Variants of a minibinder against a DUF4180 domain-containing protein

The target was a DUF4180 domain-containing protein from Actinomycetes.

Target sequence: MTETLPETRRMGGLQVMLCPSEGSPLREAAEVLGDAFHHGADWVAVPAERLDPDFFRLRTGVAGEFLQKFANYRIRLAVVGDVTRQVSASDAFRDLVRECDRGTQCWFVPGLEALAERLPRA

Starting binder sequence: PRSEREVSEEILEEVRKYRRGFERLKRIFEEFIRRGEPVDVKDLVAFIAGQLDAFLKRLRHIEKEAEQ

All structures and effects on binding were predicted by computer, and none was measured.

The first mutant carried G21M in helix 1 of the binder, where the glycine had only grazed target F37. It was predicted to bind worse than the starting design, which served as the first baseline. The mutant could not be placed reliably on the target, so its contacts were unknown, but there may have been little room for a long side chain beside F37.

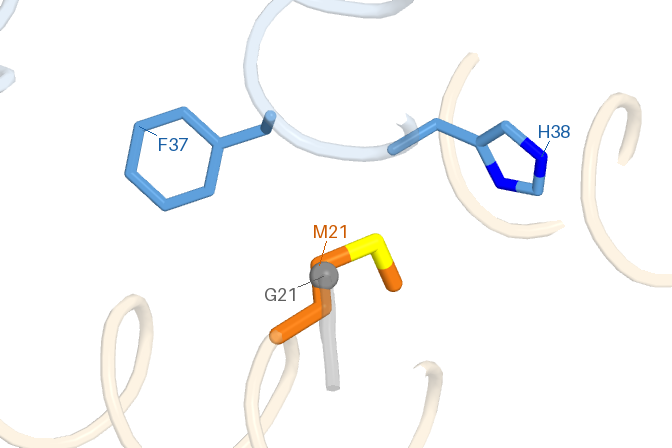
G21M beside target F37 and H38, with the old side chain in gray, the new one in orange and target residues in blue. Only one of the repeated predictions is pictured each time, with dashes for its possible hydrogen bonds; the description keeps to bonds found in a majority of the models.

In helix 2, D43A replaced an aspartate that lay against target K69 and Y73, forming a salt bridge with the lysine and a hydrogen bond with the tyrosine. Predicted binding was weaker, and no dependable structure emerged. Alanine can make neither polar interaction, which probably accounted for the loss.

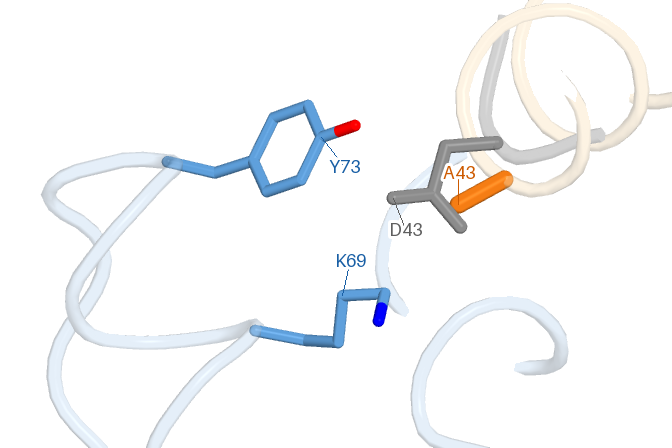
D43A with target K69 and Y73.

The replacement I28M changed a helix 1 residue that rested on target F37 and Y73. The modelled interaction got weaker, and the binder's position became uncertain. Both side chains are hydrophobic, so the branched, less flexible shape of isoleucine may have fitted the two rings more closely.

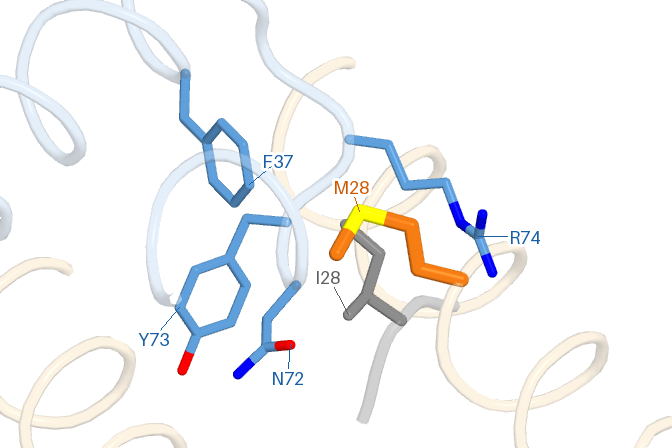
I28M near target F37, N72, Y73 and R74.

Binder A54, which sat against target D35 and H38 from helix 2, became asparagine in A54N. This mutant was predicted to bind worse. Its contacts could not be established, although a larger, polar group might have crowded a spot suited to a methyl group.

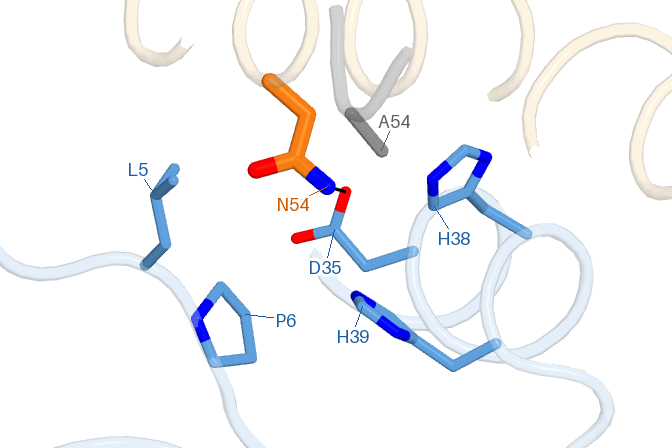
A54N among target L5, P6, D35, H38 and H39.

At the next position, F55S removed a ring that had packed against target H38. Predicted binding weakened, with no well-defined complex. Serine was probably too small and polar to cover the histidine as phenylalanine had.

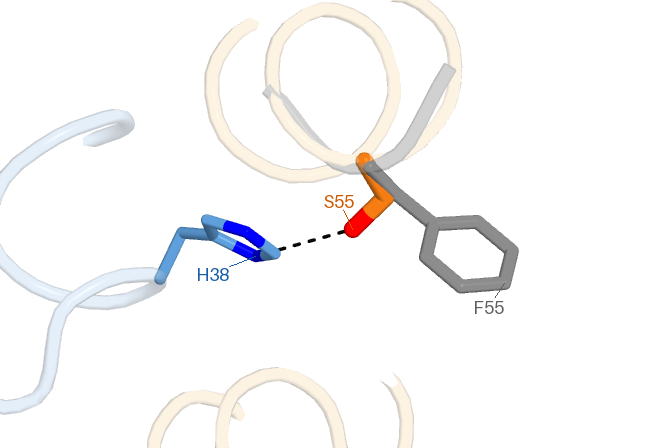
F55S next to target H38.

The replacement Y18F took the hydroxyl off a helix 1 tyrosine that made only marginal contact with target H38. The mutant was predicted to bind better and became the baseline. F18 now packed against H38, as did binder K17, while binder L25 lost its contact with target Y73. Removing the hydroxyl may have let the ring settle closer to the histidine without the cost of burying a polar group.

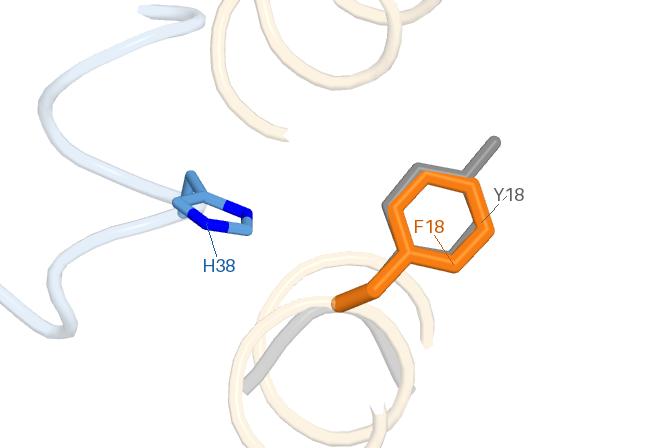
Y18F next to target H38.

On this background, F55D put a carboxylate in place of the helix 2 ring that lay on target H38. Predicted binding was far weaker, and the binder had no reliable placement. As with serine, the likely cause was the loss of nonpolar contact, perhaps compounded by a partly buried charge.

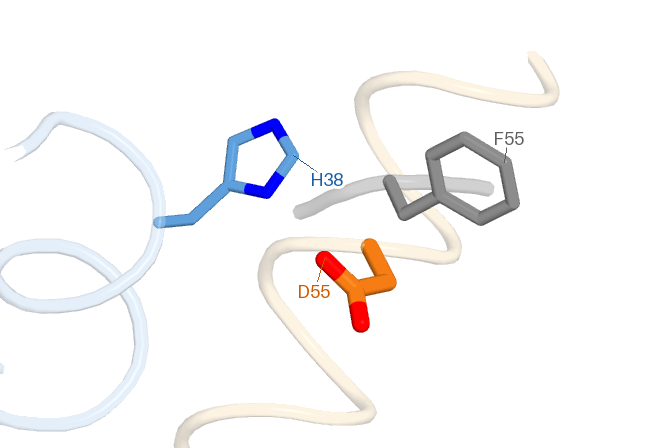
F55D with target H38, the variant superimposed on the baseline's pose.

Q51N shortened by one methylene a helix 2 glutamine that contacted target G34 and F37. The modelled interaction got much weaker, and the new contacts were undetermined. Because the amide was retained, the result suggested that the reach of glutamine mattered.

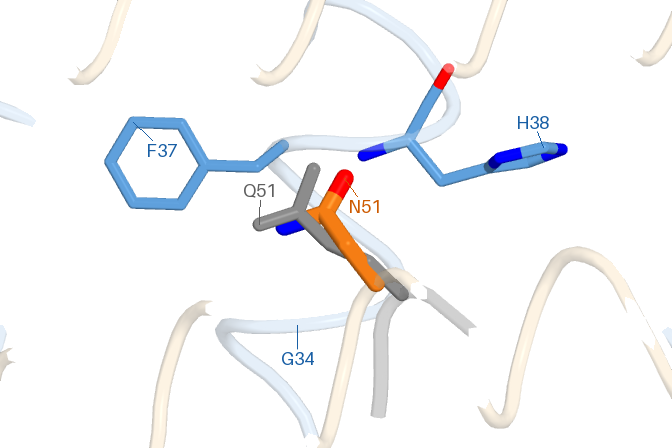
Q51N with target G34, F37 and H38.

Further along helix 2, R58S replaced an arginine that just brushed target L5. Predicted binding was stronger, and the replacement joined Y18F in the baseline. The serine lightly touched target L5, H38 and H39, and binder L25 regained its contact with target Y73. These small shifts did not clearly explain the gain, although removing a bulky charged group may have eased the helix's approach.

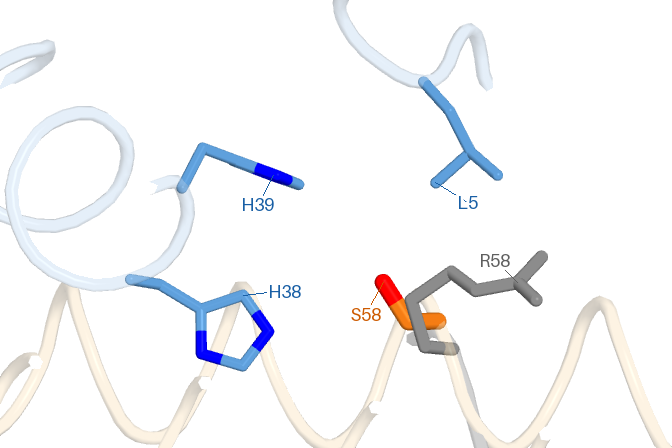
R58S near target L5, H38 and H39.

In helix 1, K17S trimmed the lysine that had come to lie against target H38. This mutant was predicted to bind far worse and gave no trustworthy structure. The long aliphatic stem of lysine probably helped to enclose the histidine from a distance that serine could not span.

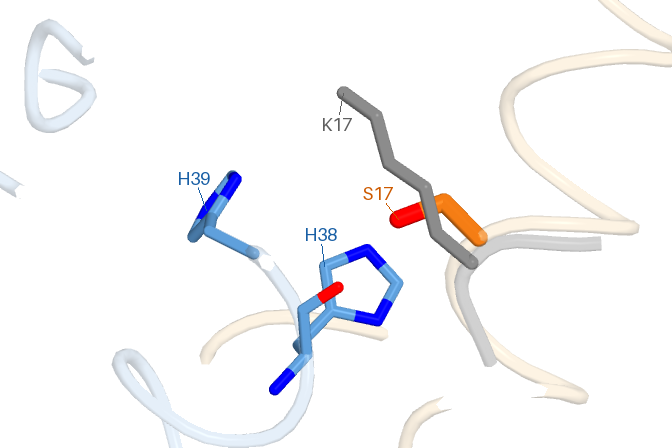
K17S with target H38 and H39, the variant superimposed on the baseline's pose.

Q51E exchanged the glutamine on target G34 and F37 for an acid of nearly the same shape. Predicted binding was much weaker. The glutamate contacted target F37 and H38 and formed a hydrogen bond to the H38 backbone, but it no longer rested on G34, and binder F18 lost its packing against H38. The new bond apparently did not repay those losses and the cost of bringing a charge into the interface.

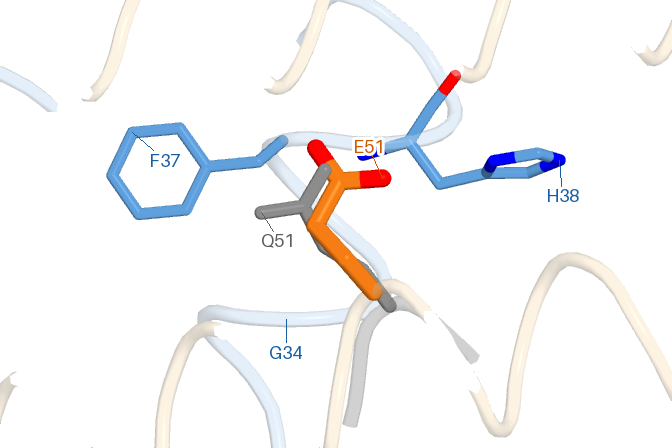
Q51E with target G34, F37 and H38.

Q51F offered an aromatic ring to the same patch, target G34 and F37. The modelled interaction got far weaker, leaving the binding arrangement unresolved. The ring may have been too bulky. Together with the shorter and the charged replacements, this pointed to a site needing both the dimensions and the neutrality of glutamine.

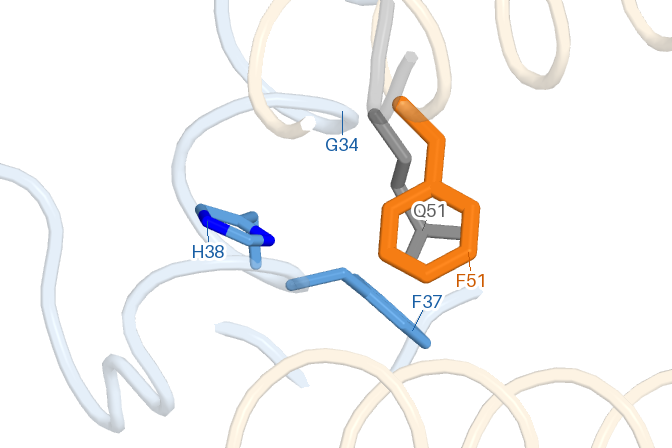
Q51F with target G34, F37 and H38.

The replacement A46D altered a helix 2 alanine that scarcely reached target A30. The mutant was predicted to bind better, and A46D was carried forward with Y18F and R58S. The aspartate packed against A30, although it also came near the like charge of target E28. The added contact may have outweighed the repulsion, possibly helped by the positive charge of binder K42, a salt-bridge partner of E28.

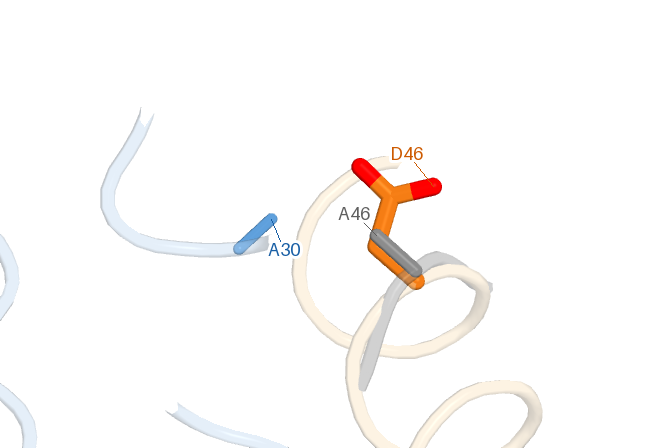
A46D next to target A30.

D53P placed proline in helix 2, at an aspartate with no consistent target contact in the baseline. Predicted binding was far weaker, and the complex could not be modelled with confidence. Proline lacks a backbone amide hydrogen, so it probably distorted the helix that presented binder Q51, A54 and F55.

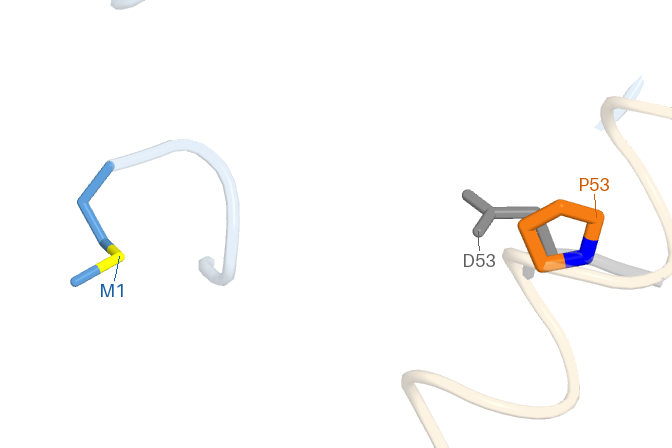
D53P near target M1.

With F55L, the binder ring on target H38 gave way to an aliphatic side chain. Predicted binding was essentially unchanged, and the baseline kept F55. Leucine also packed against H38. Set beside the serine and aspartate mutants, this implied that the position needed hydrophobic bulk but not necessarily an aromatic ring.

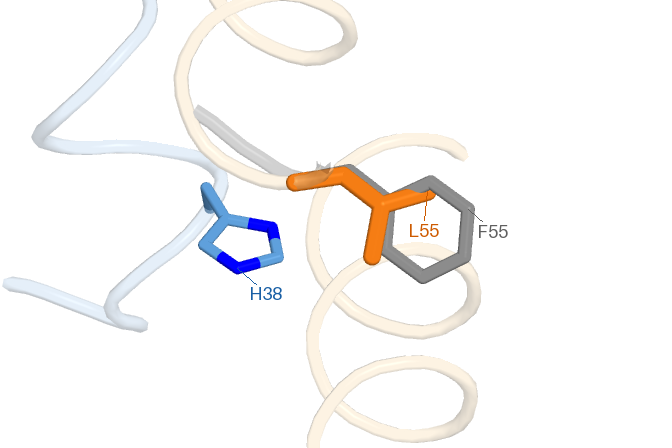
F55L next to target H38.

G50R introduced arginine where a helix 2 glycine had skimmed target G34 and D35. The modelled interaction got much weaker. The arginine lay against G34 but formed no salt bridge with D35, and two contacts disappeared: binder L25 with target Y73, and binder A54 with target D35. The large side chain seemed to have wedged the surfaces apart.

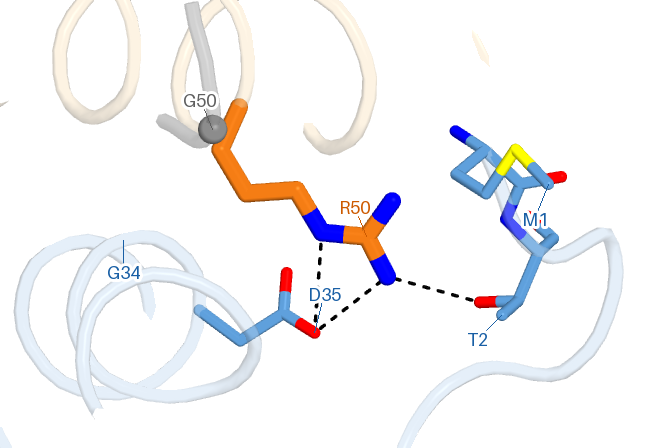
G50R among target M1, T2, G34 and D35.

In helix 1, E31D shortened a glutamate that formed a salt bridge with target R74. This mutant was predicted to bind about as well as the baseline, which retained E31. Aspartate preserved the bridge, suggesting that the pairing tolerated either length of acid.

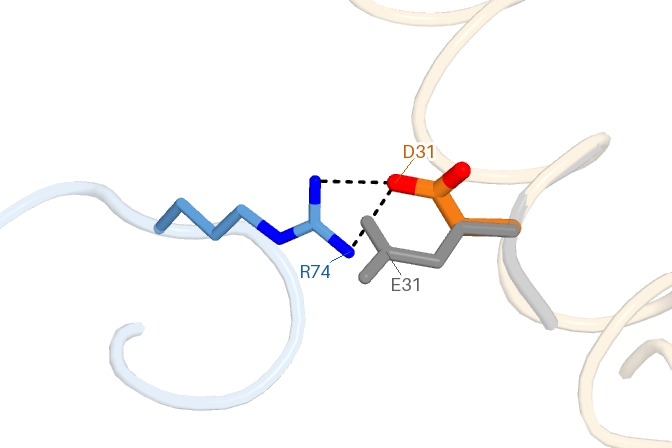
E31D next to target R74.

F18Y returned the hydroxyl to the helix 1 ring that rested on target H38. Predicted binding was far weaker. The tyrosine still packed against H38, so the contacts alone did not explain the drop. A penalty for burying the hydroxyl would fit the results in both directions at this position.

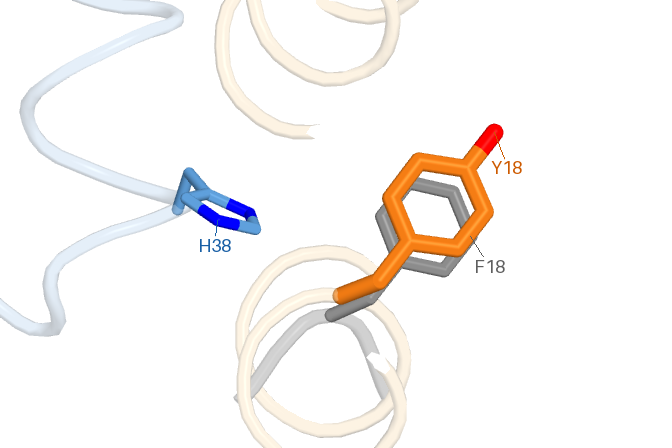
F18Y next to target H38.

The best design of the series combined Y18F, A46D and R58S. It was predicted to bind far better than the starting design, and its interface was modelled with confidence.

Final binder sequence: PRSEREVSEEILEEVRKFRRGFERLKRIFEEFIRRGEPVDVKDLVDFIAGQLDAFLKSLRHIEKEAEQ

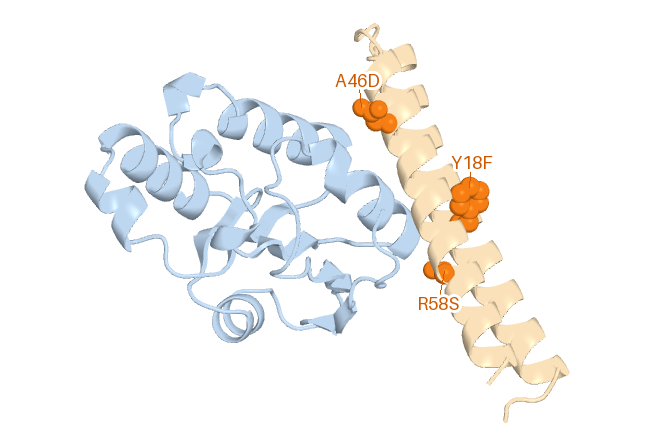
The final complex, with the target in pale blue, the binder in pale orange and the side chains of Y18F, A46D and R58S as orange spheres.

Overall, the predictions favored a binder that surrounded target H38 with largely nonpolar surface: phenylalanine rather than tyrosine at position 18, the long K17 side chain, a small A54, and phenylalanine or leucine at 55. Target F37 and Y73 formed a second patch, covered by binder L25, I28 and F47, with Q51 on F37. Here isoleucine was preferred to methionine at 28 and glutamine to every alternative tried at 51, while L25 and F47 were not varied. Among polar residues, the predictions favored aspartate at 43 for target K69 and Y73, aspartate over alanine at 46 and serine over arginine at 58, and they accepted either acid at 31 opposite target R74. They disfavored large side chains at binder G21 and G50, small polar ones at 17 and 55, and proline at 53 within helix 2.